# Reviewing nanobody changes against a Eubacteriales glutaredoxin domain-containing protein

Target, a glutaredoxin domain-containing protein from Eubacteriales: MKVIMYGTLICEDCVEALKVLEEKKIDVDFRDFNEKTENIKGFLKYRDELAMFDEIKKENKIGIPCFVLEDETITLDVEEVMKKAECE

Starting nanobody, numbered sequentially along the chain: QVQLVESGGGLVQPGGSLRLSCAASGSFDYILLAGWYRQAPGEQRESVASMFSDGTTDYADSVKGRFTISRDNAKNTVALQMNSLKPEDTAVYYCHAFLYEDGDLYEYWGQGTQVTVSS

Predicted structure:
């Protein structure tokens, strides 16, 4: 299973998620905001459109790590990614 | 806690120039992204110019060649030089940033500063 992960290596939750997914042998396409400008722009298209970020925005947070699955499901929950991997 | 404070807005004739400034106060680790959005009455807020932590800049097509974003990390400020202003640039301009604080990333907005381009 392949998954896109938006985030940064400075974010503790992102580092933990990356560790967990790599231990599970999940193929992670990590879209690091510090590596390429297009990565944060790609993320912002989701964040600016999807209501799932409304509560995150109220807390002045960004909403990372953010996962985009092969079926185009978008989730902030690494557990949902691992559940999907188990069904494969 | 961080605050973003804008200055430099005002009334200017078409073809004129303004320089907006945004100061970040408070304690943070570094700026991932800082920039300017604008909102005209009855319209959605739109990105105008952004500067990323690696120095890369991005501009809306409508302002390319006329606006220049710059950043002074020592003073924690970001500025927008607006040249060749047009009536369609009339809007409230908002400073915007993603900042790292204590191992997490936060979004901040300024209160906005009015720019009016009219003869």
């Amino acid at each position: 299973m392949k998954v896109i992960m938006y985030g940064t290596l400075i974010c503790e939750d992102c580092v933990e998620a990356l560790k967990v997914l790599e231990e599970k042998k999940i193929d992670v396409d990590f879209r690091d905001f510090n590596e390429k400008t297009e990565n944060i722009k790609g993320f912002l298209k989701y964040r600016d459109e999807l209501a799932m970020f409304d509560e995150i925005k109220k807390e002045n947070k960004i909403g990372i790590p953010c996962f985009v699955l092969e079926d185009e499901t978008i989730t902030l929950d690494v557990e949902e990614v691992m559940k999907k991997a188990e069904c494969e | 806690q961080v605050q973003l404070v804008e200055s430099g807005g005002g009334l200017v004739q078409p073809g004129g120039s303004l320089r907006l400034s945004c100061a970040a106060s408070g304690s943070f680790d570094y700026i991932l992204l800082a920039g300017w959005y604008r909102q005209a009455p009855g319209e959605q807020r739109e990105s105008v110019a952004s500067m990323f932590s690696d120095g890369t800049t991005d501009y809306a097509d409508s302002v390319k060649g006329r606006f220049t974003i710059s950043r002074d990390n020592a003073k924690n400020t970001v500025a927008l030089q607006m040249n060749s202003l047009k009536p369609e640039d009339t809007a409230v301009y908002y400073c915007h940033a993603f900042l790292y604080e204590d191992g997490d990333l936060y979004e901040y907005w300024g209160q906005g500063t009015q720019v009016t381009v009219s003869s």

Every structure and outcome here was a computed prediction, not a laboratory measurement.

## Methionine in place of Phe98, asparagine in place of Tyr100, lysine in place of Asp104

Against the starting nanobody, the first parent sequence, this CDR3 variant was predicted to be the weaker binder. Phe98 had rested on target Ile40, Leu44 and Ile62, Tyr100 on target Thr8 and Ile10, and Asp104 had paired with target Lys61. The variant could not be placed reliably, and no single change could be blamed.

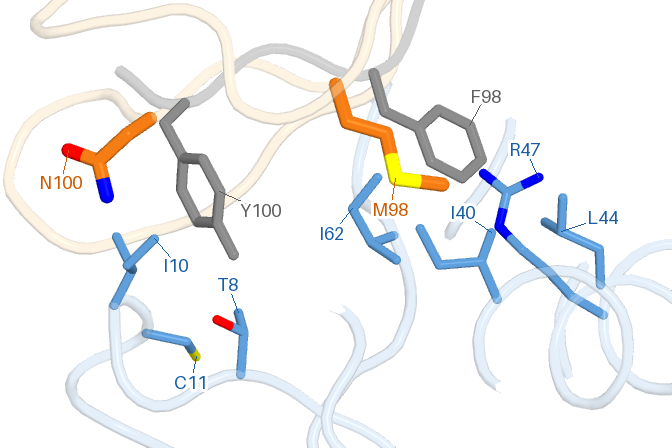
Methionine at 98 and asparagine at 100 near target Ile10, Ile40, Leu44 and Ile62, with old side chains gray, new ones orange and target residues blue. Throughout, dashed lines are the polar contacts of just the one model drawn; only those that persist from model to model count as bonds in the text.

## Valine in place of Phe52

With valine at this CDR2 position, predicted binding went down. Phe52 had covered target Thr37, Ile40 and Lys41, whereas the variant had no dependable pose. Valine was probably too short to span that surface.

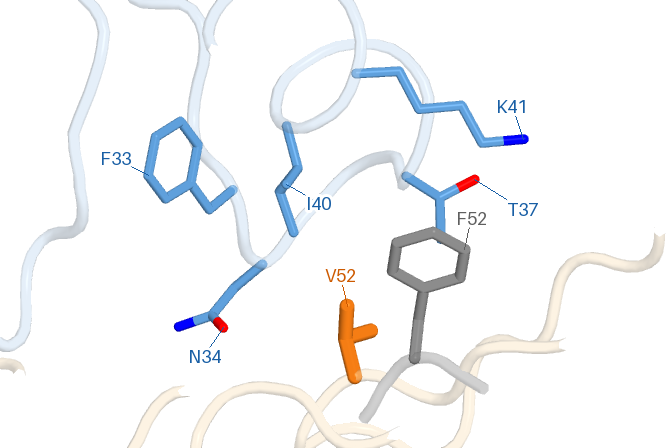
Valine in place of Phe52, with target Thr37, Ile40 and Lys41.

## Phenylalanine in place of Ser53

This CDR2 change seemed to enhance predicted affinity. Serine had only grazed target Asn34, while the ring packed against it, plausibly burying more surface. Although Phe98 left target Ile40 and Asp104 lost its salt bridge, the variant became the parent sequence.

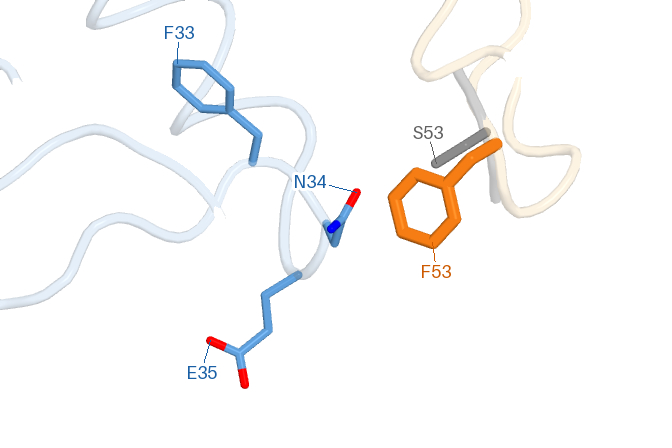
Phenylalanine in place of Ser53, with target Phe33, Asn34 and Glu35.

## Tryptophan in place of Phe98

Set against the parent sequence, tryptophan was predicted to bind more strongly. It kept phenylalanine's contacts with target Leu44 and Ile62 and added Phe33, Ile40, Phe43 and Arg47. The larger ring apparently suited this mostly hydrophobic patch, and it was carried forward.

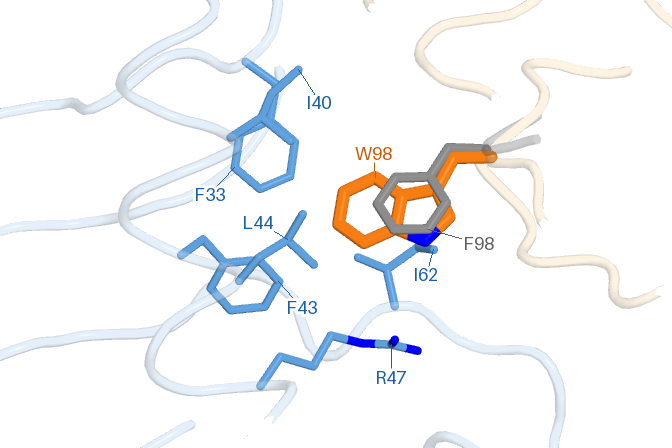
Tryptophan in place of Phe98, with target Phe43, Leu44, Arg47 and Ile62.

## Tyrosine in place of Glu107

Introducing tyrosine here in CDR3 sharply lowered predicted affinity. Glu107 had formed a salt bridge with target Arg47 and a backbone hydrogen bond with target Asn60. No reliable pose emerged with tyrosine, perhaps because a neutral ring could not replace the charge pair.

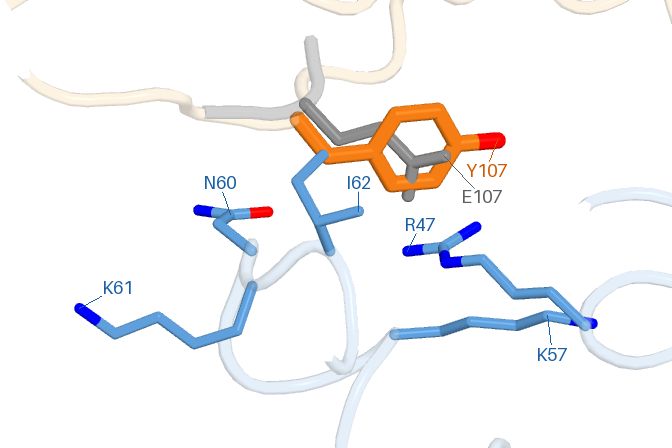
Tyrosine in place of Glu107, with target Arg47 and Asn60.

## Serine in place of Tyr30, tyrosine in place of Phe52, tryptophan in place of Tyr106

This variant was predicted to be a stronger binder than the parent sequence, and replaced it. In CDR1, Ser30 gave up tyrosine's contacts with target Ile10 and Asn34. Tyr52 covered the same residues as phenylalanine. In CDR3, Trp106 lay against target Asn60 and Lys61, where tyrosine had only brushed the loop. Phe53 also reached target Lys36. The gain could not be assigned to any one change.

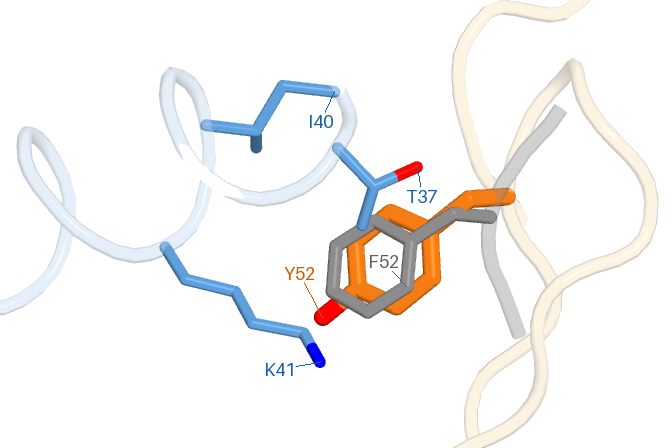
Tyrosine in place of Phe52, with target Thr37, Ile40 and Lys41.

## Isoleucine in place of Trp98

With isoleucine, predicted binding stayed roughly flat, and Trp98 was retained. Isoleucine held target Leu44 and Ile62 but lost Phe43 and Arg47. Phenylalanine had made similar contacts yet fared worse than tryptophan in an earlier parent sequence, so contacts alone did not explain the tie.

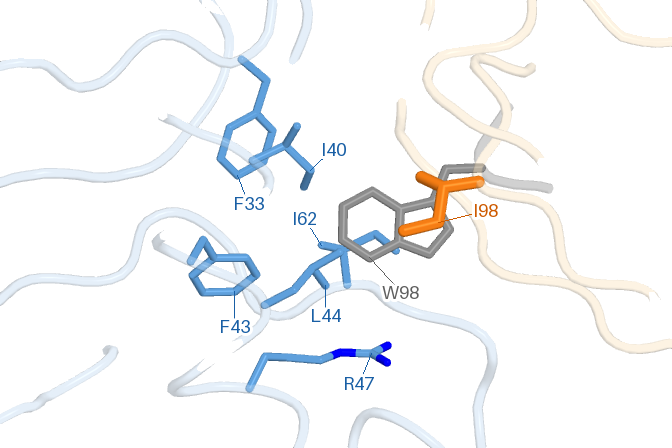
Isoleucine in place of Trp98, with target Phe43, Leu44, Arg47 and Ile62.

## Leucine in place of Tyr52

Leucine seemed to diminish predicted affinity. It still touched target Thr37 and Ile40 but missed Lys41, and nearby Asp54 in the nanobody lost its hydrogen bond to Thr37. Hydrophobicity without an aromatic ring's reach appeared insufficient.

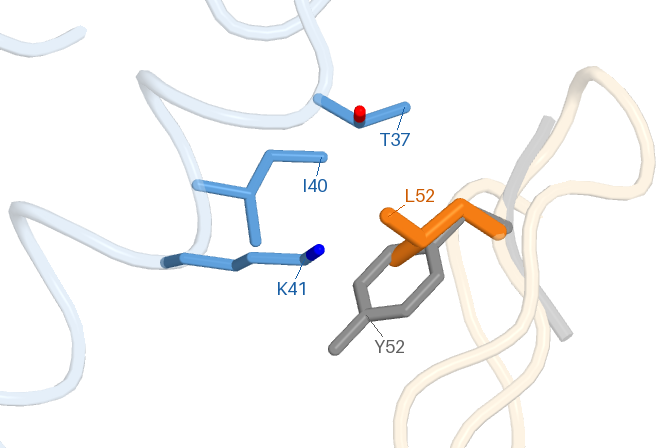
Leucine in place of Tyr52, with target Thr37, Ile40 and Lys41.

## Leucine in place of Phe53

Leucine and the parent sequence came out about equivalent in predicted binding, so Phe53 stayed. The ring had packed against target Asn34, Lys36 and Ile40, whereas leucine merely skimmed Asn34. The contacts did not explain why this cost so little.

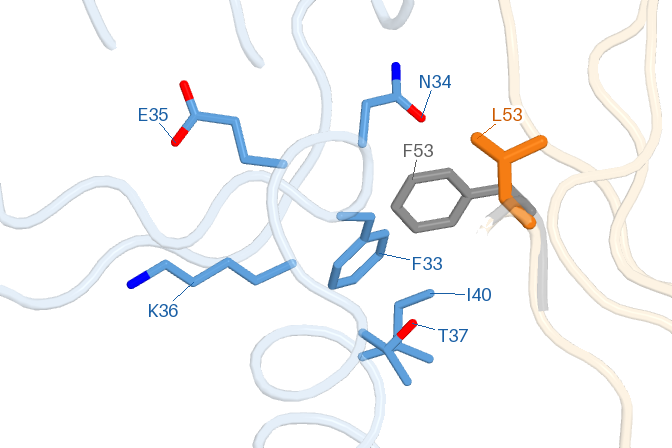
Leucine in place of Phe53, with target Asn34, Lys36 and Ile40.

## Histidine in place of Tyr52, serine in place of Thr56, phenylalanine in place of Trp98

Introducing these changes lowered predicted affinity. His52 lost target Ile40, Ser56 in CDR2 loosened threonine's contact with target Thr37, and Phe98 traded target Phe43 for Ile40. Each side chain was smaller, and only the change at 98 had been compared separately, in reverse, with tryptophan favored.

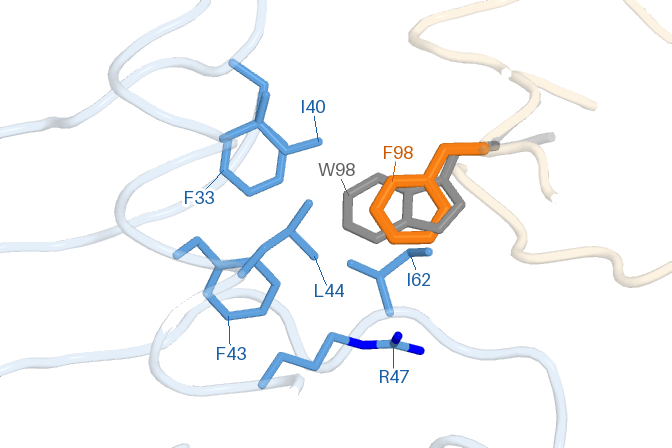
Phenylalanine in place of Trp98, with target Ile40, Phe43, Leu44 and Ile62.

## Asparagine in place of Tyr52

This variant was predicted to be a weaker binder than the parent sequence. Asparagine hydrogen-bonded to target Thr37 but abandoned the packing across Thr37, Ile40 and Lys41. The polar bond apparently could not make up for the ring.

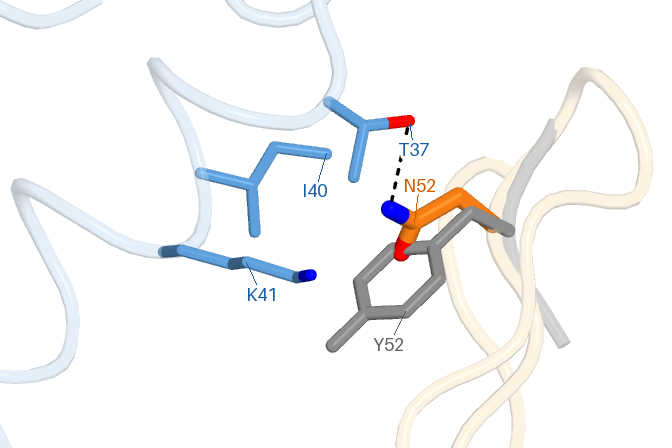
Asparagine in place of Tyr52, with target Thr37, Ile40 and Lys41.

## Serine in place of Asp58

With serine at this CDR2 position, predicted binding barely moved, and Asp58 was kept. The salt bridge to target Lys41 gave way to a glancing contact. Either that pair contributed little, or new hydrogen bonds compensated, from nanobody Tyr37 to target Asp48 and from nanobody Thr56 to target Thr37.

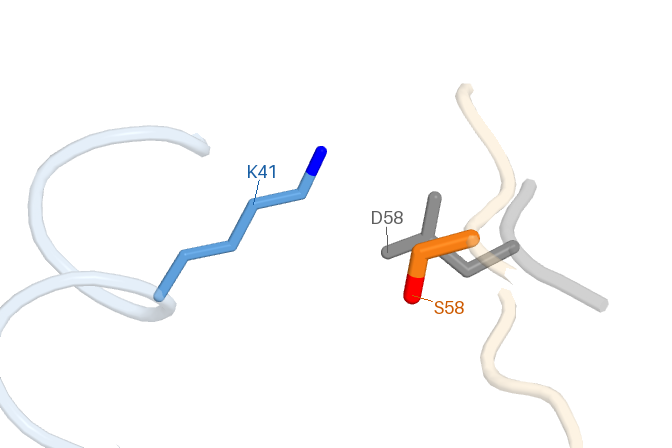
Serine in place of Asp58, with target Lys41.

## Valine in place of Phe53, histidine in place of Thr56, valine in place of Asp104

Together these seemed to diminish predicted affinity. Val53 made no lasting contact, His56 met target Thr37 as threonine had, and Val104 lost a faint touch on target Ile10 and Cys11. Position 53 shed the most contact, but leucine had been tolerated there, leaving the cause uncertain.

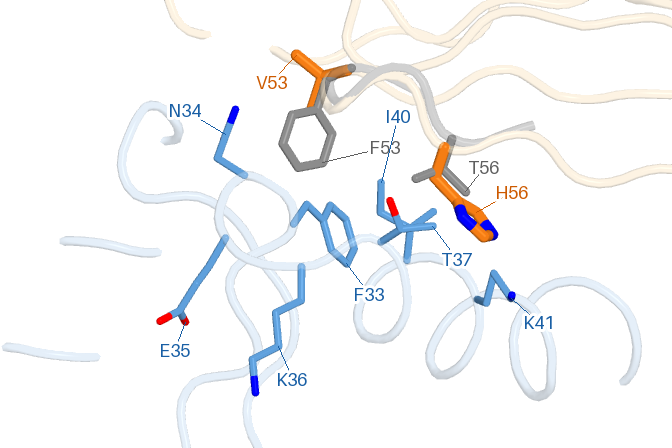
Valine in place of Phe53 and histidine in place of Thr56, with target Asn34, Lys36, Thr37 and Ile40.

## Glutamate in place of Tyr52

Relative to the parent sequence, glutamate gave weaker predicted binding. It touched only target Thr37, losing Ile40 and Lys41 and forming no salt bridge with the lysine. This suggested that Lys41 served position 52 mainly as a packing surface.

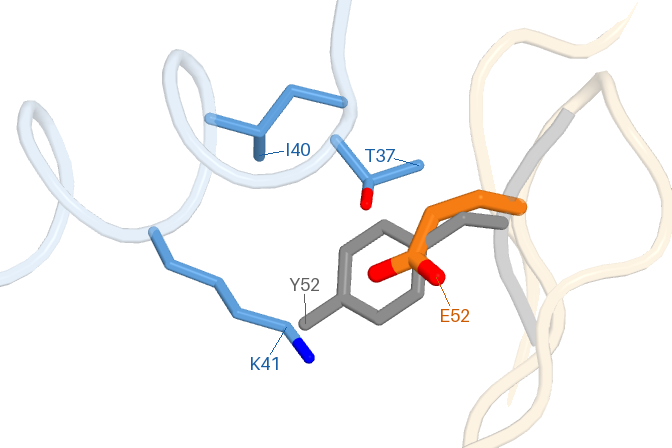
Glutamate in place of Tyr52, with target Thr37, Ile40 and Lys41.

## Phenylalanine in place of Leu32, glutamate in place of Asp54, asparagine in place of Leu105

Introducing these changes greatly lowered predicted affinity. In CDR1, Phe32 moved from leucine's site on target Phe33 and Ile40 toward Thr8, Ile10 and Ile62. Glu54 lost the hydrogen bond to target Thr37. In CDR3, Asn105 kept target Ile62 and met Cys11 but left Phe33 and Ile64. Disturbed hydrophobic packing was a plausible cause, though no change was tested alone.

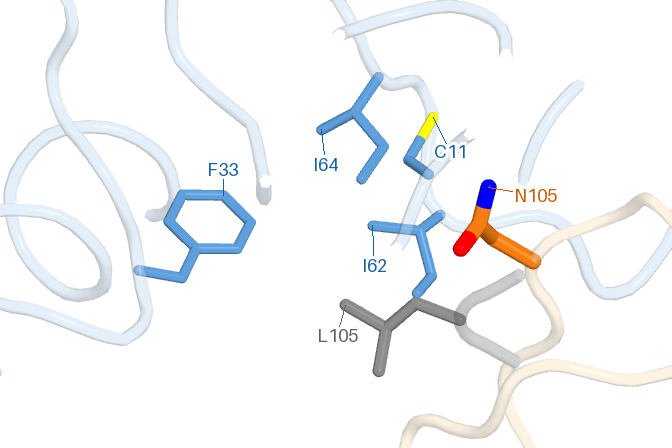
Asparagine in place of Leu105, with target Cys11, Phe33, Ile62 and Ile64.

## Methionine in place of Glu107

This variant was predicted to be a far weaker binder than the parent sequence. Methionine preserved the backbone bond to target Asn60 and packed on Ile62, but lost the salt bridge to Arg47. Together with the tyrosine result, this pointed to the charge as the essential feature.

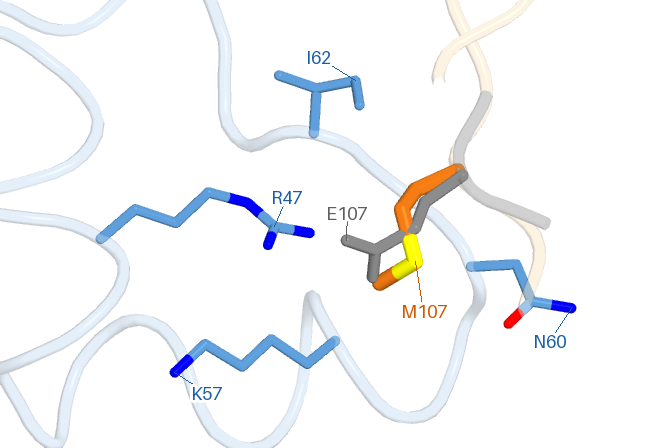
Methionine in place of Glu107, with target Arg47, Asn60 and Ile62.

## The final design and what the target favored

The best design overall carried Ser30, Tyr52, Phe53, Trp98 and Trp106: QVQLVESGGGLVQPGGSLRLSCAASGSFDSILLAGWYRQAPGEQRESVASMYFDGTTDYADSVKGRFTISRDNAKNTVALQMNSLKPEDTAVYYCHAWLYEDGDLWEYWGQGTQVTVSS

It was predicted to bind far better than the start, with moderate confidence in the modelled interface.

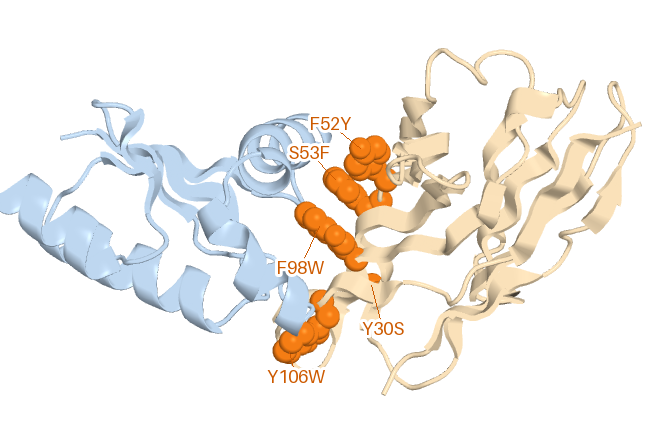
The final complex, with the target pale blue, the nanobody pale orange and the changed side chains as orange spheres.

The predictions favored glutamate at nanobody position 107, facing target Arg47, and a large aromatic ring at 52, spanning target Thr37, Ile40 and Lys41. At 98, against target Leu44 and Ile62, tryptophan or isoleucine served, and at 53, beside target Asn34, phenylalanine or leucine. The salt bridge from Asp58 appeared dispensable.

Nanobody Leu32 and Leu105 on target Phe33, Asp54 on target Thr37, Tyr100 near target Ile10 and Trp106 on the target's Asn60–Lys61 loop completed most of the interface, although they were only changed in groups. The predictions argued most clearly against neutral replacements at 107 and against smaller aliphatic, polar or acidic side chains at 52.